Designing a nanobody against ribosomal protein bS16

The target is the bacterial small ribosomal subunit protein bS16: MTVIRLTRIGRKKKPFYRVVVTDSRKRRDGGWIESIGYYNPLSEPKDIKIDKERLNYWKGVGAKMSERVEKLSQKA

The starting nanobody, numbered sequentially along its chain, is: EVKLVESGGGLVQPGGSLRLSCAASGSDRPLSLMGWYRQTPGKQRDLVADIRIYGFTIYGDSVKGRFTISRDNTKNTVYLQMNSLKPEDTAVYYCYGMFPLSPAYWGQGTQVTVSS

This is the structural model for those sequences.
């Protein structure tokens, strides 16, 4: 099952996220299918960037967004 | 096997510039993602920047606006132009790259030192 979710690339207490398309059926092994954006909650203003063309493609082929990605995509 | 080789590190004065390069060998196709992490002694690695095969870039907050990442897919090479360097940019810079759904490949690192 293809999902669009956040993966943390920051440290503990330094959240910084990559928006990725990945396969939910596999255990986490550091891999994903495509990186399509990022979210830095610590910047002011908060820094959100999502590649809308790639997001729309994956949604169109049935990928499911996590709740956090869905909310971020409305603000991007 | 994929091998990443960094170059361009060195000693530079504050306010100076350096350009890092990282060439990937052992693959007949471009890596889907290439980029840089950096590490100071006793601290965890931090993202500096990375770039997808088609140009989408991510920058770490502390380098945004000063560093520029680019890549040459025909040479399977990533570059990091570092401008307005500060002492806090002193670190070992590690190149990394990956294909979809695979673990990252890492270079051995190149030292960048910013000191007057």
């Amino acid at each position: 099952m293809t999902v669009i979710r956040l993966t943390r690339i920051g440290r503990k207490k330094k959240p910084f996220y990559r928006v990725v398309v990945t396969d939910s059926r596999k255990r986490r092994d550091g891999g994903w299918i495509e990186s399509i954006g990022y979210y830095n909650p610590l910047s002011e203003p908060k820094d959100i960037k999502i590649d809308k063309e790639r997001l729309n493609y994956w949604k169109g082929v049935g990928a499911k967004m996590s709740e956090r990605v869905e909310k971020l995509s409305q603000k991007a | 096997e994929v091998k990443l080789v960094e170059s361009g590190g060195g000693l530079v004065q504050p306010g100076g510039s350096l350009r890092l390069s990282c060439a990937a060998s052992g693959s007949d196709r471009p890596l889907s993602l290439m980029g840089w992490y950096r590490q100071t002694p006793g601290k965890q690695r931090d993202l500096v920047a990375d770039i997808r095969i088609y140009g989408f870039t991510i920058y770490g907050d502390s380098v945004k606006g000063r560093f520029t990442i680019s890549r040459d897919n025909t040479k399977n090479t990533v570059y990091l132009q570092m401008n307005s360097l500060k002492p806090e940019d002193t670190a070992v810079y590690y190149c990394y790259g990956m294909f979809p759904l695979s673990p990252a490949y890492w270079g051995q690192g190149t030292q960048v030192t910013v000191s007057s």

All structures and binding effects described here are inferred by computation, not observed in experiments.

The first variant puts asparagine in place of Phe56 in the nanobody's CDR2, and it is expected to reduce affinity. The original ring lies against the target's Ile36, Gly37, Lys49 and Asp51. The variant has no reliable pose, but a small polar amide would probably cover this patch less well than a broad hydrophobic ring. The starting sequence remains the best design so far.

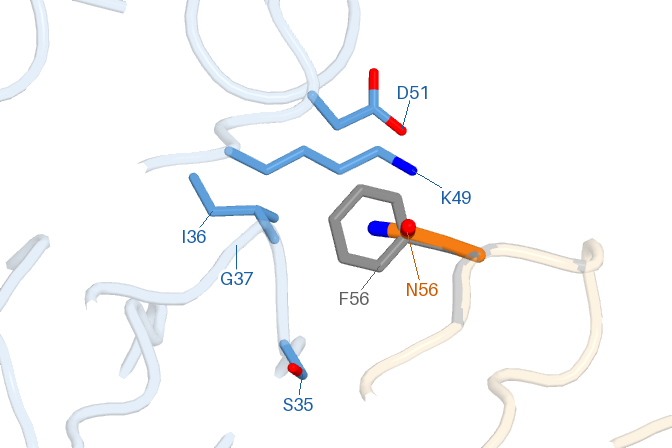
Asparagine in place of Phe56, overlaid on the earlier pose near target Ile36, Gly37, Lys49 and Asp51, with the old side chain gray, the new one orange and target residues blue. Here and below, any dashes link polar atoms that lie close in one sampled model; the description keeps to bonds found in a majority of the models.

With phenylalanine in place of Ile58, also in CDR2, the predicted effect is negative. Isoleucine nestles against the target's Phe16, Arg18 and Tyr38. An aromatic ring might seem a natural partner for these, but it may be too bulky or rigid for the space. The variant's placement is too uncertain to tell.

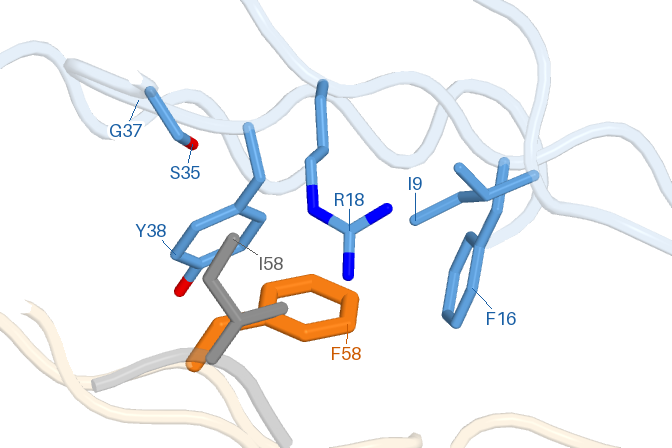
Phenylalanine in place of Ile58, with target Phe16, Arg18 and Tyr38.

Glycine in place of Ile58 ranks lower too. It removes the side chain that meets the target's Phe16, Arg18 and Tyr38 and makes the backbone more flexible. No dependable pose emerges, but the two results together suggest that this site prefers a medium-sized hydrophobic group.

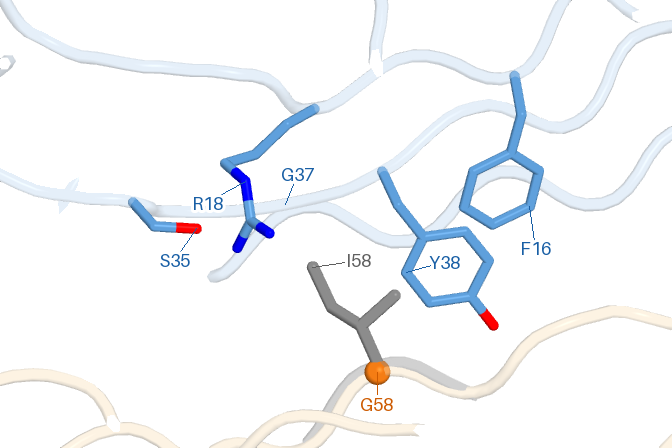
Glycine in place of Ile58, laid onto the earlier pose beside target Phe16, Arg18 and Tyr38.

Leucine in place of the nanobody's Phe56 leaves predicted binding essentially unchanged. Unlike asparagine, leucine still offers a hydrophobic surface to the patch around the target's Ile36 and Gly37, which may be why it is tolerated. Its actual contacts are uncertain, and phenylalanine stays.

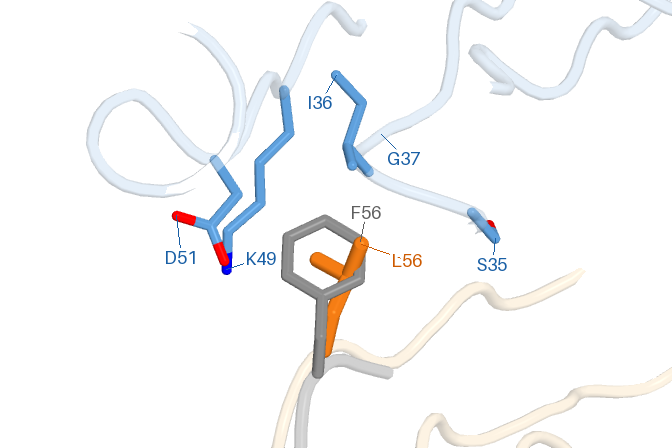
Leucine in place of Phe56, with target Ile36, Gly37, Lys49 and Asp51.

Combining leucine in place of Phe56 with glycine in place of Asp50, both in CDR2, is predicted to diminish binding. Asp50 forms a salt bridge with the target's Arg18, which glycine cannot do. The model does not settle on a pose, but leucine alone makes little difference, so the glycine is the likelier cause.

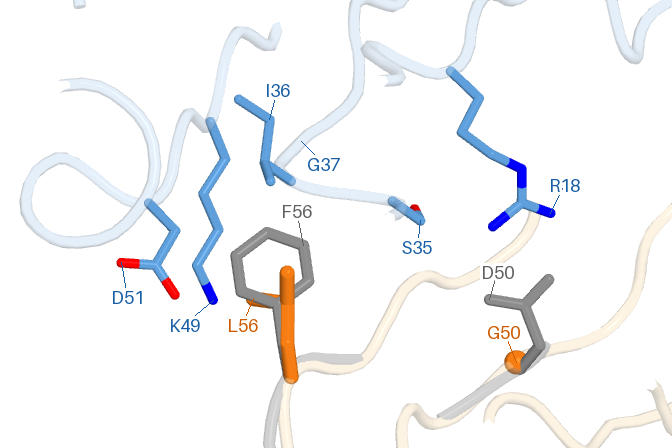
Glycine in place of Asp50 and leucine in place of Phe56, overlaid on the earlier pose near target Arg18, Ile36 and Lys49.

A variant with glutamate in place of Asp50 and tyrosine in place of Phe56 ranks lower. Both substitutions are conservative: glutamate keeps the charge that pairs with the target's Arg18 but reaches farther, and tyrosine adds a hydroxyl to the ring beside the target's Ile36 and Lys49. Either could upset a close fit, and the variant gives no trustworthy structure to inspect.

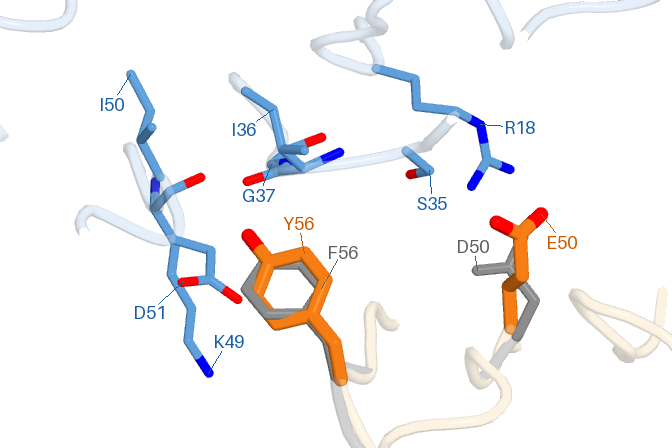
Glutamate in place of Asp50 and tyrosine in place of Phe56, laid onto the earlier pose with target Arg18, Ile36, Lys49 and Asp51.

Serine in place of Asp50, on its own, is expected to reduce affinity. Serine is small and polar, but has no negative charge to offer the target's Arg18. Although the new pose is unresolved, this single substitution is the clearest sign that the salt bridge matters.

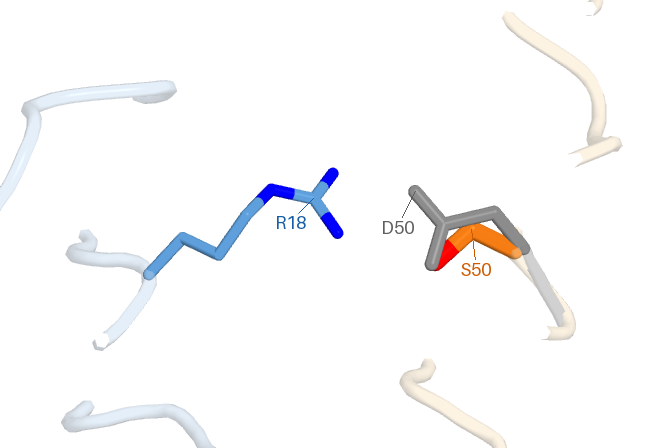
Serine in place of Asp50, overlaid on the earlier pose next to target Arg18.

Predicted binding is reduced with valine in place of Leu33, in CDR1, together with glutamate in place of Asp50. Leu33 rests on the target's Trp32, which the shorter valine may struggle to reach. Both variants with glutamate at 50 rank lower, hinting that length matters as well as charge opposite the target's Arg18. Glutamate is not tested alone, however, and this pose is also unreliable.

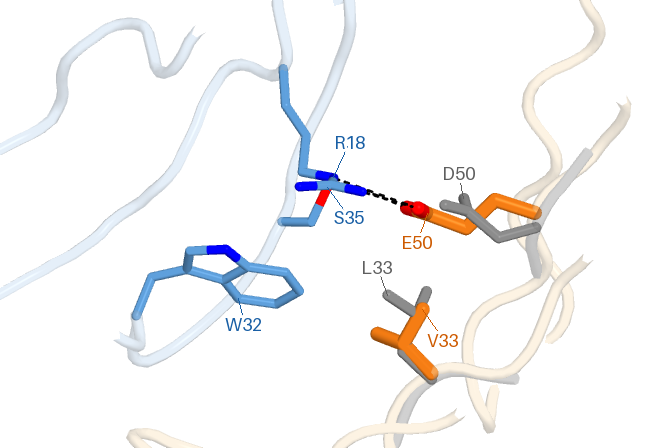
Valine in place of Leu33 and glutamate in place of Asp50, with target Trp32 and Arg18.

In CDR3, methionine in place of Pro100 has a negative predicted effect. Proline sits against the target's Ile33, and its ring also restricts the nanobody's backbone. Methionine keeps the hydrophobic character but not the restraint, so the loop may hold its shape less well. That remains a guess, as the variant cannot be placed with confidence.

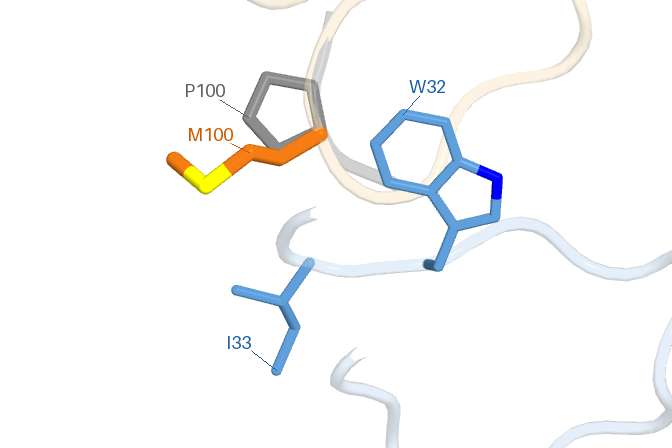
Methionine in place of Pro100, with target Trp32 and Ile33.

Phenylalanine in place of both Tyr59 in CDR2 and Met98 in CDR3 is predicted to diminish binding. Tyr59 only grazes the target's Phe16, whereas Met98 packs against the target's Trp32. A rigid ring may adapt to that tryptophan less readily than a flexible chain, but the pose is uncertain and this variant cannot separate the two effects.

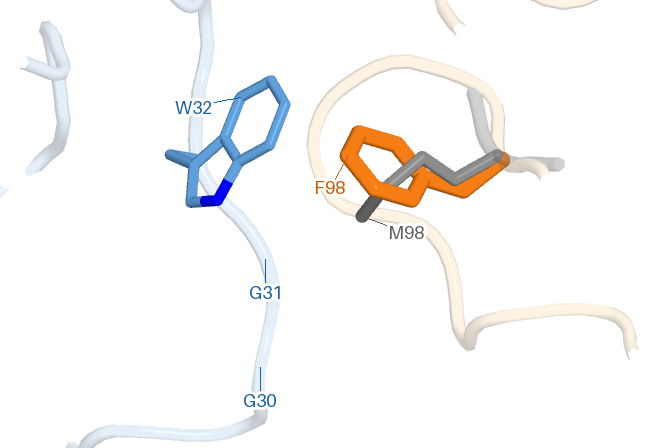
Phenylalanine in place of Met98, laid onto the earlier pose near target Gly30, Gly31 and Trp32.

Proline in place of Arg52, in CDR2, is expected to enhance affinity, and this variant becomes the best design so far. Arginine forms salt bridges with the target's Glu34 and Asp51, lies against Ser35 and hydrogen bonds to its backbone. Proline makes no lasting contact at all. Elsewhere, the nanobody's Phe56 gains contact with the target's Ile50, while its framework Lys64 loses a hydrogen bond to the target's Tyr38. These contacts do not readily explain the gain. Perhaps a shorter side chain lets CDR2 settle more comfortably.

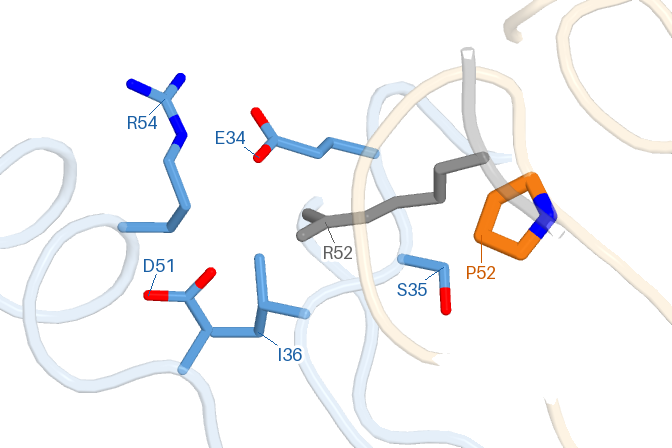
Proline in place of Arg52, with target Glu34, Ser35 and Asp51.

On this Pro52 background, threonine in place of Ile58 and aspartate in place of Tyr96, in CDR3, give a strongly negative predicted effect. Ile58 here lies against the target's Phe16 and Tyr38, and threonine makes that position smaller and more polar. Tyr96 only brushes the target's Arg18. An aspartate nearby might seem attractive, but it costs a large ring that may support the nanobody's own structure. With no convincing pose, neither substitution can be singled out.

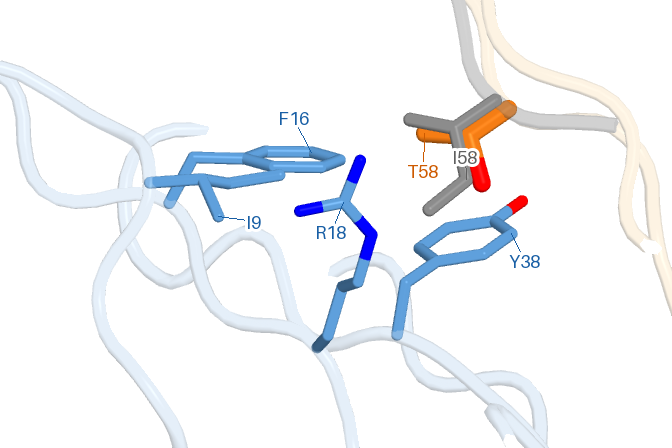
Threonine in place of Ile58, with target Ile9, Phe16, Arg18 and Tyr38.

A variant with phenylalanine in place of both Pro100 and Leu101 ranks far lower. In the best design so far, Pro100 lightly touches the target's Trp32 and Ile33. Leu101 does more, packing against the target's Lys26, Trp32 and Ile33 and using its backbone to hydrogen bond with Lys26 and the backbone of Trp32. Such bonds need precise loop geometry, which two bulky rings and the loss of proline could disturb, though the new arrangement is unclear.

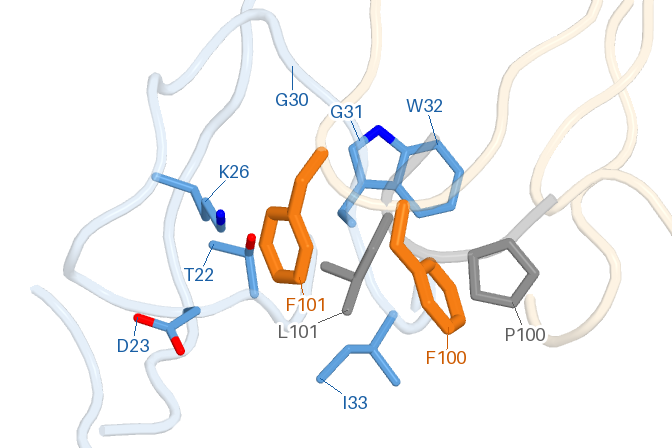
Phenylalanine in place of Pro100 and Leu101, with target Lys26, Trp32 and Ile33.

Predicted binding is about the same with phenylalanine in place of Tyr59 alone, and tyrosine is retained. Either ring just skims the target's Phe16, so the hydroxyl seems to contribute little. This points toward phenylalanine at 98 as the problem in the earlier pair, although that variant still had Arg52.

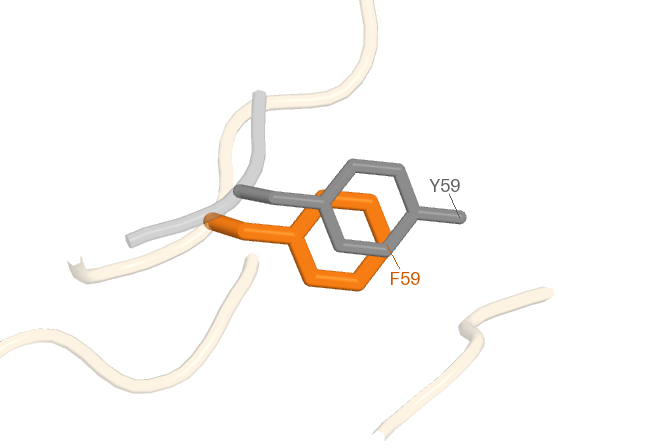
Phenylalanine in place of Tyr59, with no target residue close enough to be drawn.

Tryptophan in place of Thr57, in CDR2, also ranks about level and is not carried forward. Both residues make only glancing contact with the target's Tyr38. The added bulk apparently finds nothing to lie against, even between two nanobody residues that engage the target closely.

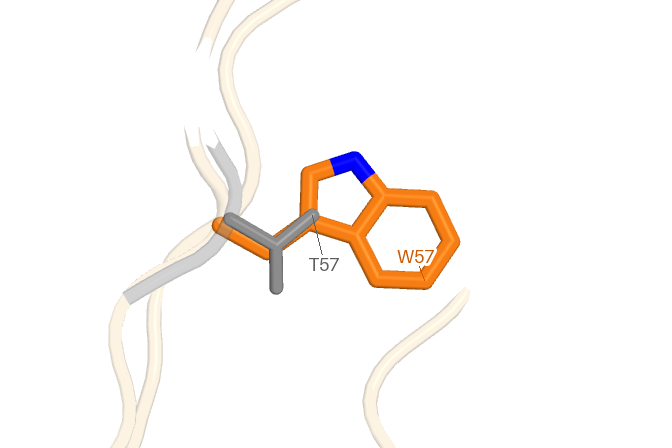
Tryptophan in place of Thr57, with no target residue near enough to appear.

Isoleucine in place of Leu33 together with tyrosine in place of Asp50 is expected to reduce affinity sharply. Isoleucine changes the shape of the side chain resting on the target's Trp32, while tyrosine trades the salt bridge to the target's Arg18 for a large neutral ring. The result fits the other losses at position 50, but without a firm pose or separate tests, isoleucine may share the blame.

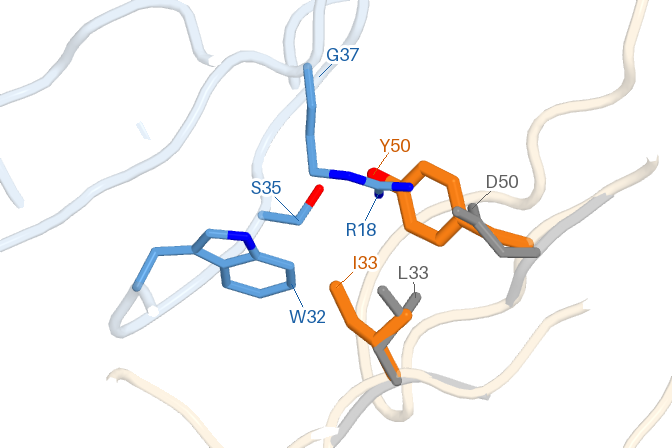
Isoleucine in place of Leu33 and tyrosine in place of Asp50, overlaid on the earlier pose with target Trp32 and Arg18.

Serine in place of Pro52 and histidine in place of Tyr54, both in CDR2, are predicted to boost binding greatly, making this the best design so far. Where proline has no steady partner, serine lightly touches the target's Ser35. Tyr54 only grazes that same Ser35, but histidine packs against Arg54 in a target helix. The nanobody's Lys64 also regains its hydrogen bond to the target's Tyr38, while Phe56 loses contact with the target's Ile50. A compact ring may sit well against arginine, and serine may relax the loop while staying small, but the credit belongs to the pair.

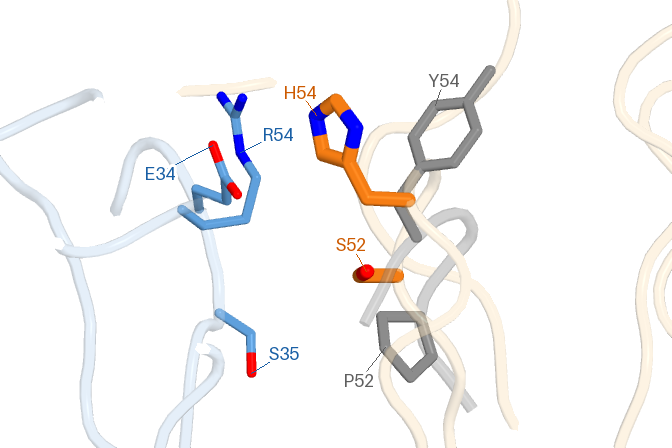
Serine in place of Pro52 and histidine in place of Tyr54, with target Glu34, Ser35 and Arg54.

Adding leucine in place of Ile58 and lysine in place of Met98 leaves predicted binding roughly unchanged, so neither is kept. Leucine preserves the contacts with the target's Phe16, Arg18 and Tyr38 and also reaches its Ile9. Lysine, long and flexible like methionine, still lies against the target's Trp32 and adds a hydrogen bond to its backbone. The extra contacts bring no net gain, possibly because moving lysine's charge away from water carries a cost.

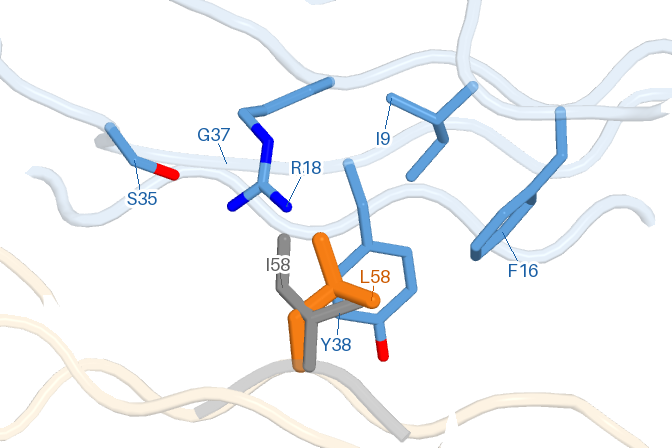
Leucine in place of Ile58, with target Ile9, Phe16, Arg18 and Tyr38.

The best design overall has serine in place of Arg52 and histidine in place of Tyr54. It ranks far higher than the start, and its predicted interface is moderately confident. Its sequence is: EVKLVESGGGLVQPGGSLRLSCAASGSDRPLSLMGWYRQTPGKQRDLVADISIHGFTIYGDSVKGRFTISRDNTKNTVYLQMNSLKPEDTAVYYCYGMFPLSPAYWGQGTQVTVSS

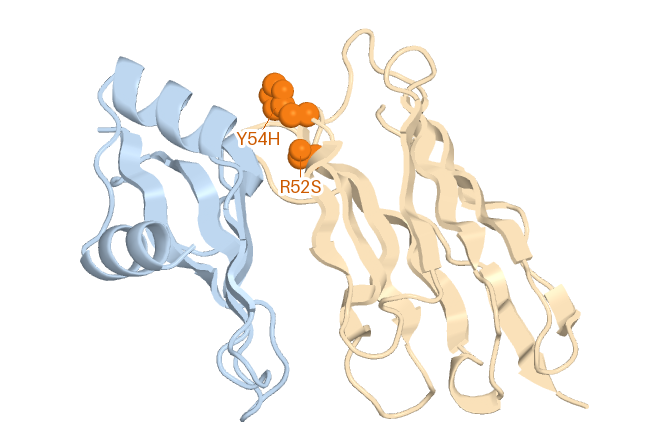
The whole final complex, with the target pale blue, the nanobody pale orange and the side chains that differ from the start shown as orange spheres.

Against bS16, the predictions favor a short acidic side chain at nanobody position 50, opposite the target's Arg18, and a medium-sized aliphatic one at 58, against the target's Phe16, Arg18 and Tyr38. Position 56 suits phenylalanine, or leucine, over the target's Ile36 and Gly37. The nanobody's Leu33, Met98, Pro100 and Leu101 cover the target's Trp32 and Ile33, with Leu101 adding a backbone hydrogen bond. In the framework, Asp46 pairs with the target's Arg11, Asp61 with Asn40, and Lys64 with Tyr38 and Asp47, though none of these is tested by substitution.

The predicted gains come from a small residue at nanobody position 52, best as serine paired with His54 against the target's Arg54. Positions 57 and 59 appear to offer little. The predictions argue against replacing Asp50, putting asparagine at 56, using glycine or an aromatic ring at 58, giving up Pro100, or crowding CDR3 with phenylalanines.